# Interface mutations in an antibody Fv against S-adenosylmethionine decarboxylase proenzyme

A helical lysine, met by an aspartate and several aromatic rings of the starting antibody Fv, distinguished the modelled site on S-adenosylmethionine decarboxylase proenzyme from Thermoprotei. All structures and outcomes described here were computed predictions, not measurements.

Target sequence: MMGVVSLPRVIGKQVYGSLYECDTTVLGEQKVLEQIVRKAAEEGNMTLLDVKAWKIGDGVSIVAIVLESHITIHTWPEYNFATVDVYSCGSHTDPRKAFLYIVKELKARRYTMNEADRSSEF

Starting Fv: VH: EVQLVQSGAEVKKPGASVKVSCKASGYDFTTHDIHWVRQAPGQGLEWIGGIFILTGKTIYRRKFQGRVTMTADTSTSTVYMELSSLRSEDTAVYYCARDDIFIIDYWGQGTLVTVSS VL: DVQVTQSPSSLSASVGDRVTITCRSSQSLKENQGVDFLSWYLHKPGKAPQLLIYEVSKRASGVPDRFSGSGSGTDFTLTISSLQPEDFATYYCMQLYAYIPTFGQGTKVEIK

In silico complex, binder last:
Amino acid sequence: MMGVVSLPRVIGKQVYGSLYECDTTVLGEQKVLEQIVRKAAEEGNMTLLDVKAWKIGDGVSIVAIVLESHITIHTWPEYNFATVDVYSCGSHTDPRKAFLYIVKELKARRYTMNEADRSSEF
Amino acid sequence: EVQLVQSGAEVKKPGASVKVSCKASGYDFTTHDIHWVRQAPGQGLEWIGGIFILTGKTIYRRKFQGRVTMTADTSTSTVYMELSSLRSEDTAVYYCARDDIFIIDYWGQGTLVTVSS
Amino acid sequence: DVQVTQSPSSLSASVGDRVTITCRSSQSLKENQGVDFLSWYLHKPGKAPQLLIYEVSKRASGVPDRFSGSGSGTDFTLTISSLQPEDFATYYCMQLYAYIPTFGQGTKVEIK
């Protein structure tokens, strides 16, 4: 039985991490962070559907819905700190590149980058 | 096709300034940052600084701080590097180079700046 | 400041030789940023530098298979498995750390 050897598969590629010693002036700027998320989706070859952003105290929380899943950024300017999560179900996407674009634009001098394969077969 | 085309050679006297241009084409100018790197005769490659095109922010090597200014004009997709208070040691070929998310992948053809009395 | 040192500063070789160039960084890239952004460039007089290898071991588009990169921590290597006439040039490693590229001093590969 070789004609349908490919099992049905849901791809799940997650890249996430913590960004330290970021540029504080960018971390509090909601509009700049929205531009960064939109560009990150482009760099990751993702289709952006919607972005919701809230300023919470001095920090910003952004959730982007992409066709392939999501991108999130949460900032703490008082600590020069941010958290970033990029999750994609599209085999054509590059969530690692999207994550690193955000690292570059927030000017994090130190960061962690973790990768998880959340793909499943049925 | 990605291209970086630089302005032509310059001859300057000590104490003058030079402004080198770098016109980008073949990609979305605002998605990639630009570095400037030089090579003096008989020397290796030396980074001068860079500009984040999206935000306009710059980072300069300490040795050039106060003498270099980098700017970008998004309407013409052009980056400029101006180096002031020129010395004979500034004689070099100056390159602009594109940063594709921590990868410097494309370089301009280089601009010879000669500083002589 | 990050320091990057190449070895040797020059070498002489014949077409067909295996050539190895090393690059040593004063700081571990991966331990500080989680990623080794170390690249290798070929540079000929009168021409722009050409990217050969990025992220330690990834070959840039159009770069022949005879070029390979390896290493980890602070020690990195460029290998040319069989030197060709067009490979006589100066080679630079470059470490990108905290958004600052730092170049090694270069290795000149000359015809024997």
């Amino acid at each position: 039985m070789m004609g349908v050897v490919s099992l049905p598969r849901v791809i799940g590629k997650q890249v996430y991490g913590s960004l330290y010693e970021c540029d504080t002036t960018v971390l509090g700027e909601q509009k700049v962070l929205e531009q960064i998320v939109r560009k990150a989706a482009e760099e990751g070859n993702m289709t952006l559907l919607d972005v919701k952003a809230w300023k919470i105290g001095d920090g910003v929380s952004i959730v982007a819905i992409v066709l392939e899943s999501h991108i999130t950024i949460h900032t703490w300017p008082e600590y020069n700190f941010a958290t970033v999560d990029v999750y994609s179900c599209g085999s054509h996407t590059d969530p690692r590149k999207a994550f690193l674009y955000i690292v570059k634009e927030l000017k994090a001098r130190r960061y962690t980058m973790n990768e998880a394969d959340r793909s499943s077969e049925f | 096709e990605v291209q970086l085309v630089q302005s032509g050679a310059e001859v300057k006297k000590p104490g003058a300034s030079v402004k080198v241009s770098c016109k980008a084409s073949g990609y979305d100018f605002t998605t990639h940052d630009i570095h400037w790197v030089r090579q003096a005769p008989g020397q290796g490659l030396e980074w001068i600084g860079g500009i984040f095109i999206l935000t306009g922010k710059t980072i300069y090597r300490r040795k050039f701080q106060g003498r270099v200014t980098m700017t970008a004009d998004t309407s013409t997709s052009t980056v400029y590097m101006e180096l002031s208070s020129l010395r004979s040691e500034d004689t070099a070929v100056y390159y602009c180079a594109r940063d594709d998310i921590f990868i410097i992948d494309y370089w301009g053809q280089g601009t010879l700046v000669t500083v002589s009395s | 400041d990050v320091q990057v040192t190449q070895s040797p500063s020059s070498l002489s070789a014949s077409v067909g030789d295996r050539v190895t160039i090393t690059c040593r960084s004063s700081q571990s890239l991966k331990e500080n940023q989680g990623v080794d952004f170390l690249s290798w460039y070929l540079h000929k007089p009168g021409k722009a530098p050409q990217l050969l290898i990025y992220e330690v071991s990834k070959r840039a588009s159009g770069v022949p298979d005879r070029f390979s990169g390896s290493g980890s921590g602070t020690d990195f290597t460029l290998t040319i498995s069989s030197l060709q006439p067009e490979d006589f040039a100066t080679y630079y490693c470059m470490q990108l750390y905290a958004y600052i590229p730092t170049f090694g001093q270069g290795t000149k590969v000359e015809i024997k």

Numbering is sequential along each chain. Binder residues carry the prefix VH or VL, and unprefixed residues belong to the target. Each variant was compared with its template, the best design up to that point.

## Variant 1: VH T31E

VH Thr31, in CDR-H1, rested against Lys39 and was changed to glutamate. The predicted outcome for binding was essentially no change, and the template was kept. The glutamate still met Lys39 but lay near Glu42 and Glu43, so attraction and repulsion may have cancelled.

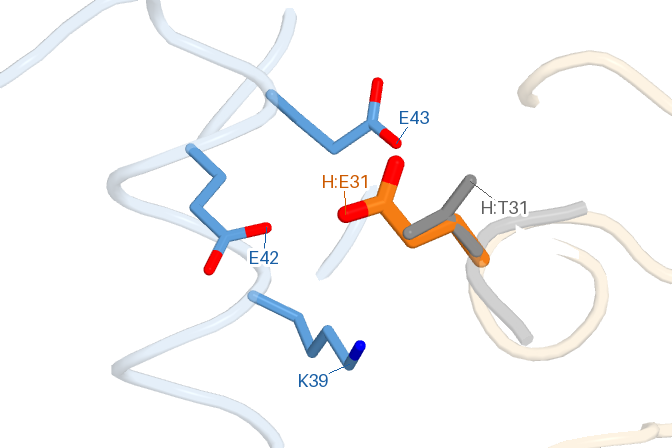
VH T31E beside Lys39, Glu42 and Glu43, with the old side chain gray, the new one orange and target residues blue. Here and below, any dashes link polar atoms that lie close in one sampled model; only those that persist from model to model count as bonds in the text.

## Variant 2: VH F102I

VH Phe102, in CDR-H3, lay against Leu100 and Lys104. With VH F102I, the binder was expected to bind less tightly. Isoleucine only grazed Leu100, and VL Tyr99 lost its hydrogen bonds to the target backbone. The branched side chain probably could not cover the surface that the ring had spanned.

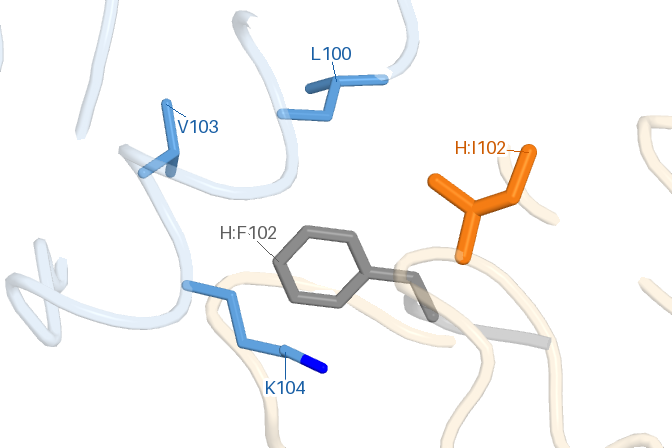
VH F102I with Leu100, Val103 and Lys104.

## Variant 3: VL G34P

VL Gly34, in CDR-L1, made only marginal contact with Tyr111. Were proline adopted there, the target was predicted to be held more tightly, and this variant became the template. Proline settled against Tyr111 and Met113, although VL Gln33 lost a backbone hydrogen bond to Tyr111. Added nonpolar contact and a stiffer loop plausibly outweighed that loss.

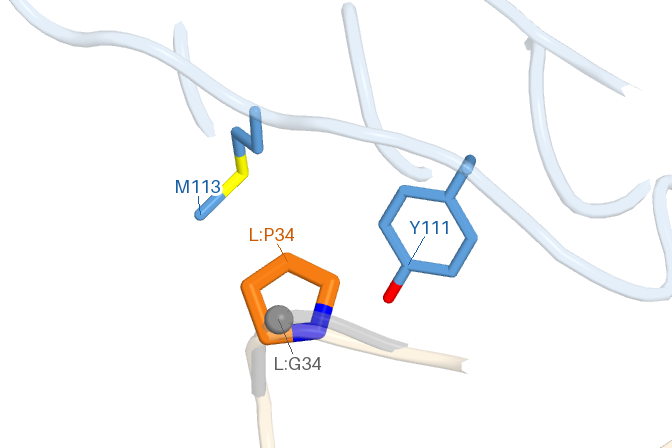
VL G34P with Tyr111 and Met113.

## Variant 4: VH F52Q and VL Q33L/V35Q

VH Phe52, in CDR-H2, contacted Lys104 and Lys107. In CDR-L1, VL Gln33 lay on Tyr111, and VL Val35 brushed Arg96, Tyr111 and Met113. The modelled complex bearing all three mutations was likely no tighter or looser than with the template, which was retained.

VH Gln52 hydrogen-bonded to Glu105, VL Leu33 stayed on Tyr111, and VL Gln35 hydrogen-bonded to Arg96. These polar gains may only have repaid the packing lost on Lys104 and elsewhere.

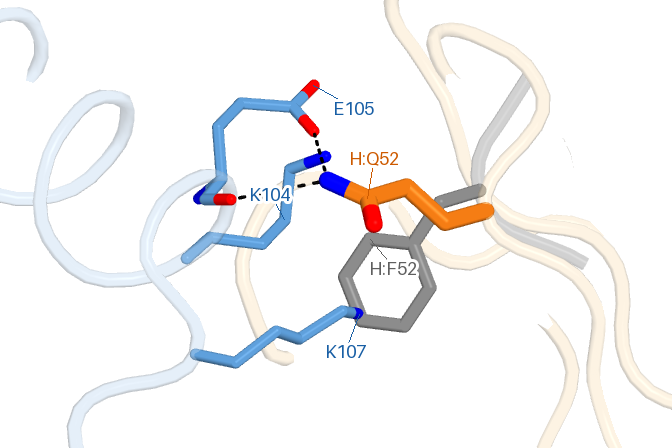
VH F52Q with Lys104, Glu105 and Lys107.

## Variant 5: VH I101A/F102K and VL Y99F

VH Ile101 sat among Glu43, Lys97, Leu100 and Tyr101, while VH Phe102 covered Leu100 and Lys104. VL Tyr99, in CDR-L3, touched Lys104, Lys107 and Ala108 and hydrogen-bonded to the backbone of Val103 and Ala108. What followed from mutating all three was a large predicted impairment of binding.

VH Ala101 kept only Lys97, VH Lys102 brought a charge beside nonpolar Leu100 and Val103, and VL Phe99, lacking the hydroxyl, lost the backbone bonds. Each change could have contributed.

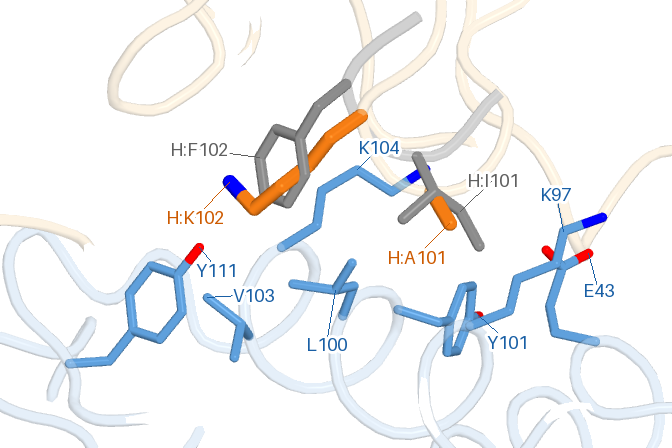
VH I101A/F102K with Lys97, Leu100, Tyr101, Val103 and Lys104.

## Variant 6: VH F102P and VL E55D/Y99W

These mutations replaced VH Phe102 on Leu100 and Lys104, the backbone-bonded VL Tyr99, and VL Glu55, which formed a salt bridge from CDR-L2 to Arg96. The computed outcome for binding was a decline. VH Pro102 made no lasting contact, the shorter VL Asp55 scarcely reached Arg96, and VL Trp99 retained only Lys104. Any of these losses might have been responsible.

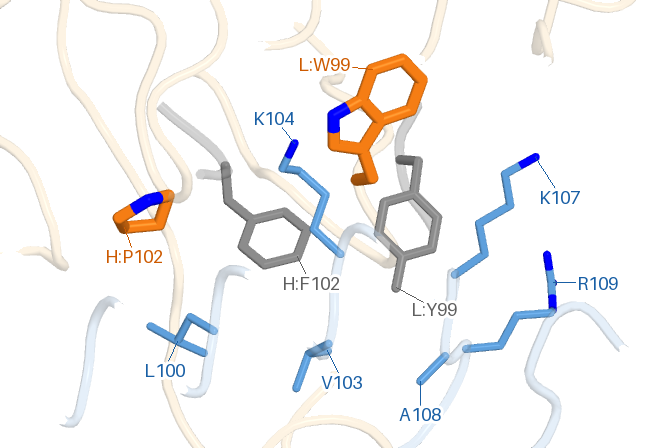
VL Y99W and VH F102P with Leu100, Val103, Lys104, Lys107 and Ala108.

## Variant 7: VH F52Q

VH Phe52, which lay against Lys104 and Lys107, was mutated alone. With VH F52Q, the binder was expected to bind about as tightly, so the template stood. Glutamine kept Lys107 and hydrogen-bonded to the side chain and backbone of Glu105, apparently an even exchange for aromatic packing.

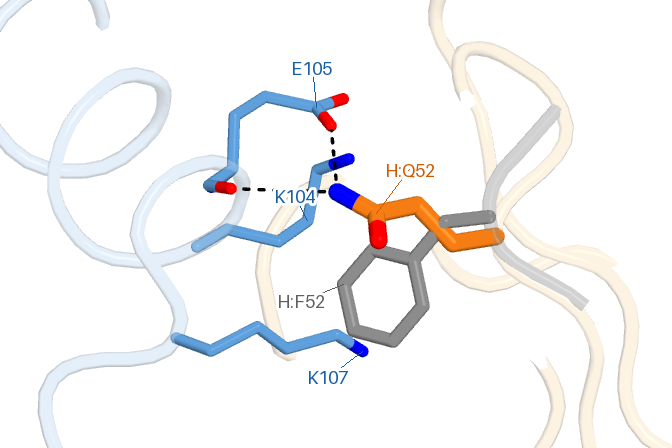
VH F52Q beside Lys104, Glu105 and Lys107.

## Variant 8: VH F52H and VL N32L/Q33Y

VH Phe52 contacted Lys104 and Lys107, VL Asn32 paired backbone to backbone with Tyr111, and VL Gln33 leaned on that same tyrosine. Were the three mutations adopted, the target was predicted to be held more weakly.

VL Leu32 and VL Tyr33 added contacts with Arg110 and Arg109, respectively. VH His52 bonded to Glu105 but left both lysines, and VH Lys57 lost Thr25 and Lys107. The VH losses may have outweighed the VL gains, though no mutation was isolated.

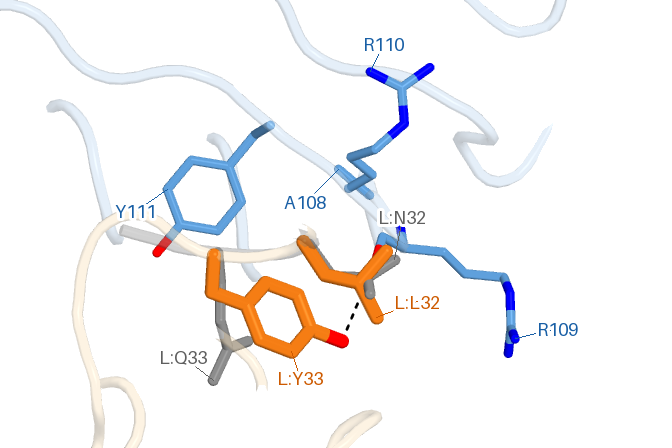
VL N32L/Q33Y with Ala108, Arg109, Arg110 and Tyr111.

## Variant 9: VH D33Y

VH Asp33, in CDR-H1, formed a salt bridge with Lys104 while lying near Glu105. The modelled complex bearing VH D33Y was likely looser than with the template. Tyrosine hardly met Lys104, suggesting that the ion pair was worth more than relief from the neighbouring negative charge.

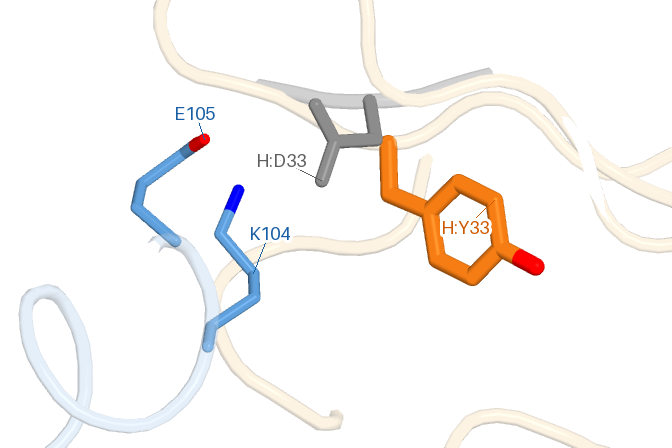
VH D33Y with Lys104 and Glu105.

## Variant 10: VH D28F

VH Asp28, in CDR-H1, paired with Lys39 close to Glu42 and was changed to phenylalanine. What followed was a predicted impairment of binding. The ring found no stable partner, so the salt bridge was probably lost without compensation.

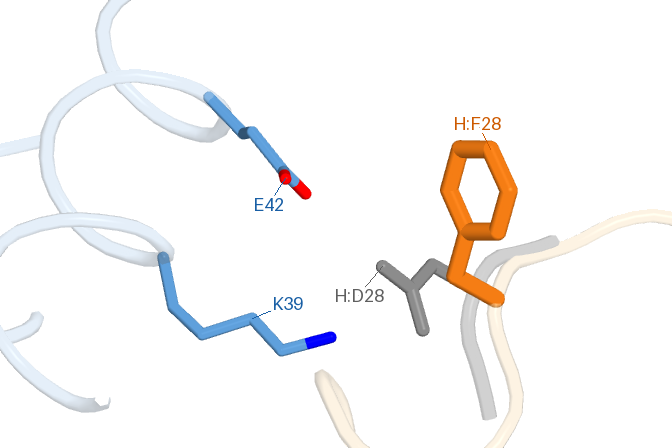
VH D28F with Lys39 and Glu42.

## Variant 11: VH I101V

VH Ile101, in contact with Glu43, Lys97, Leu100 and Tyr101, was shortened to valine. The predicted outcome for binding was an improvement, and the mutation joined the template. Valine kept the same partners, while nearby VH Asp99 gained packing and a salt bridge with Lys104. The smaller side chain may have let CDR-H3 seat more favourably.

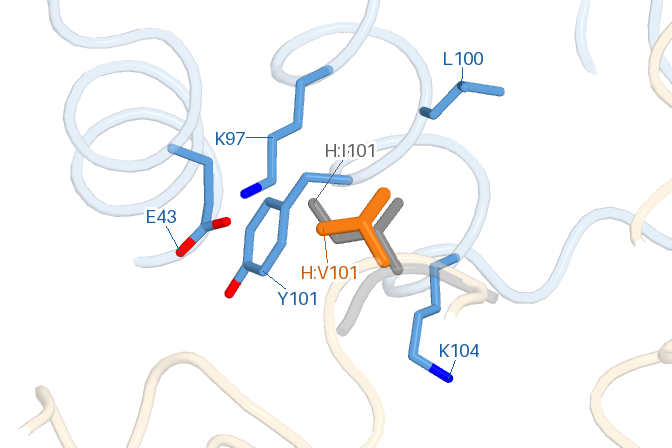
VH I101V with Glu43, Lys97, Leu100, Tyr101 and Lys104.

## Variant 12: VH T31S/K57A and VL A98D

VH Thr31 rested on Lys39, and VL Ala98, in CDR-L3, grazed Arg109. VH Lys57, in CDR-H2, formed a salt bridge with Asp23, hydrogen-bonded to Thr25 and touched Lys107. With all three mutated, the binder was expected to bind more tightly, and it became the template.

VH Ser31 hydrogen-bonded to Lys39 and VL Asp98 formed a salt bridge with Arg109, whereas VH Ala57 merely brushed Lys107. The new bonds to basic residues may have outweighed those surrendered, but no single mutation could be credited.

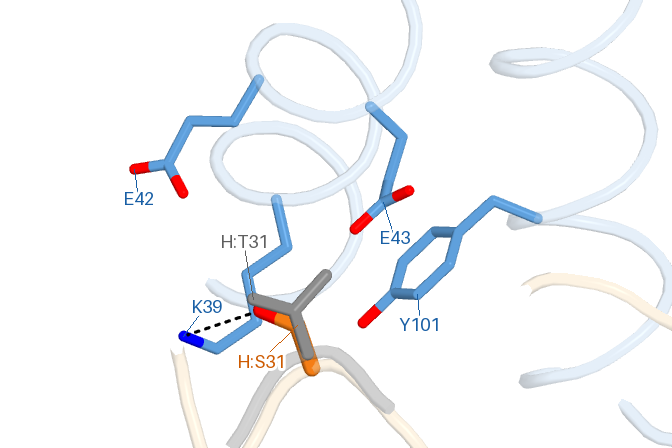
VH T31S with Lys39, Glu42, Glu43 and Tyr101.

## Variant 13: VH S31N

VH Ser31 hydrogen-bonded to Lys39. Were asparagine adopted, the target was predicted to be held about equally tightly, so serine stayed. Asparagine bonded to Glu42 and Glu43 as well as Lys39, but such bonds may have gained little over those made with water.

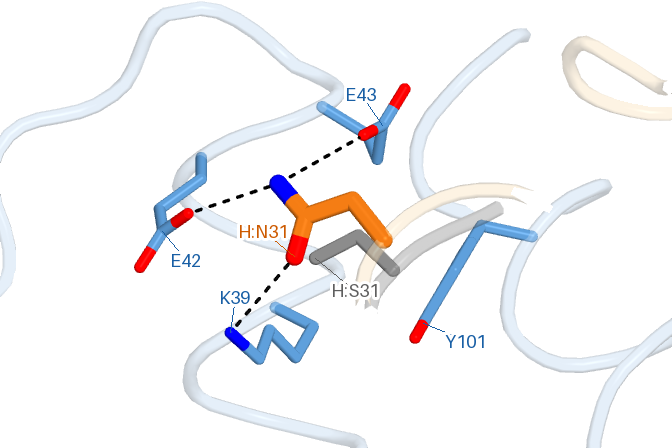
VH S31N with Lys39, Glu42, Glu43 and Tyr101.

## Variant 14: VL D98W

VL Asp98 formed an ion pair with Arg109. The modelled complex bearing VL D98W was likely about as tight as with the template, which was kept. Tryptophan lay along Lys107 and Arg109 and hydrogen-bonded to the Lys107 backbone. Contact with these long side chains seemingly substituted for charge pairing.

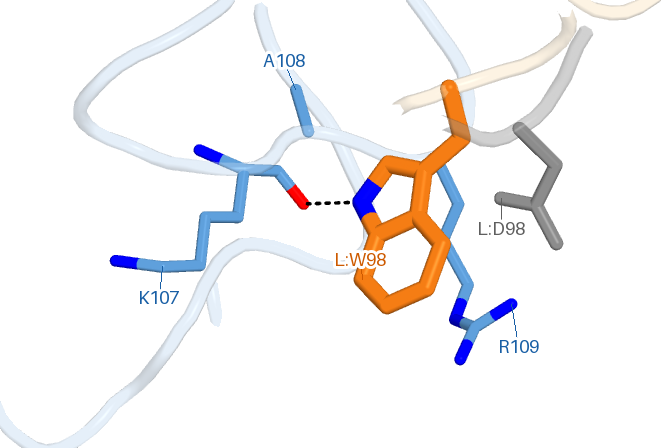
VL D98W with Lys107, Ala108 and Arg109.

## Variant 15: VL V35W

VL Val35, which touched Met113, was enlarged to tryptophan. What followed was a computed impairment of binding. The indole reached both Arg96 and Met113, while VH Leu54 lost Gln35. These contacts did not clearly explain the decline.

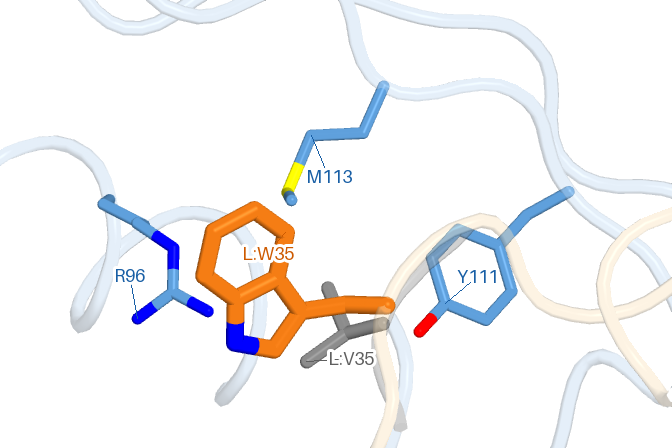
VL V35W with Arg96, Tyr111 and Met113.

## Variant 16: VH F102I

VH Phe102, still on Leu100 and Lys104, was changed to isoleucine in the current template. The predicted outcome for binding was again a decline. Isoleucine kept Lys104 but lost Leu100, supporting the inference that the ring was better shaped to span both.

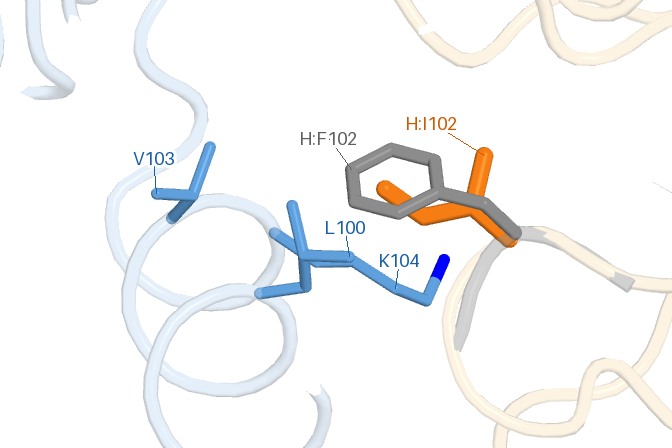
VH F102I beside Leu100, Val103 and Lys104.

## The resulting design and the target's preferences

The best design was variant 12, carrying VH T31S/K57A/I101V and VL G34P/A98D. It was predicted to bind far better than the starting Fv, and its interface was modelled with confidence.

Final Fv: VH: EVQLVQSGAEVKKPGASVKVSCKASGYDFTSHDIHWVRQAPGQGLEWIGGIFILTGATIYRRKFQGRVTMTADTSTSTVYMELSSLRSEDTAVYYCARDDVFIIDYWGQGTLVTVSS VL: DVQVTQSPSSLSASVGDRVTITCRSSQSLKENQPVDFLSWYLHKPGKAPQLLIYEVSKRASGVPDRFSGSGSGTDFTLTISSLQPEDFATYYCMQLYDYIPTFGQGTKVEIK

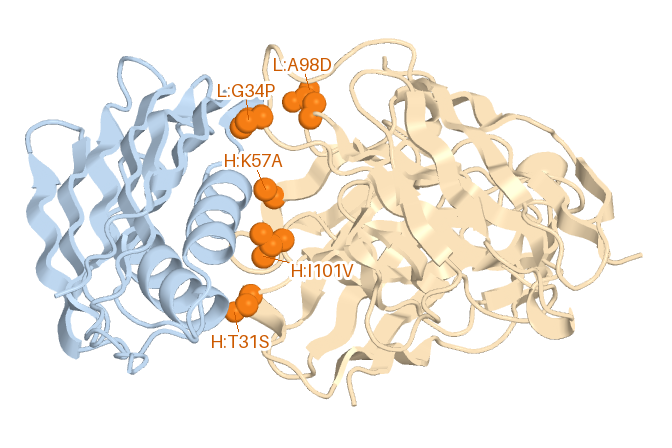
The whole final complex, with the target pale blue, the binder pale orange and side chains differing from the start as orange spheres.

The predictions favoured acidic side chains facing the target's basic residues, most clearly VH Asp28 at Lys39 and VH Asp33 at Lys104. VH Asp99, VH Asp100 and VL Glu55 also formed salt bridges, but were not tested singly. Around Leu100, the preference was for an aromatic ring at VH 102 beside a compact valine at VH 101. Proline at VL 34 suited the strand bearing Tyr111. VL Tyr99 bonded to the target backbone and appeared worth keeping, although it was replaced only in combinations.

There was more freedom at VH 31, which accepted several polar residues, at VH 52 (phenylalanine or glutamine) and at VL 98 (aspartate or tryptophan). The predictions argued against exchanging the CDR-H1 aspartates for aromatics, removing the ring at VH 102, or placing tryptophan at VL 35.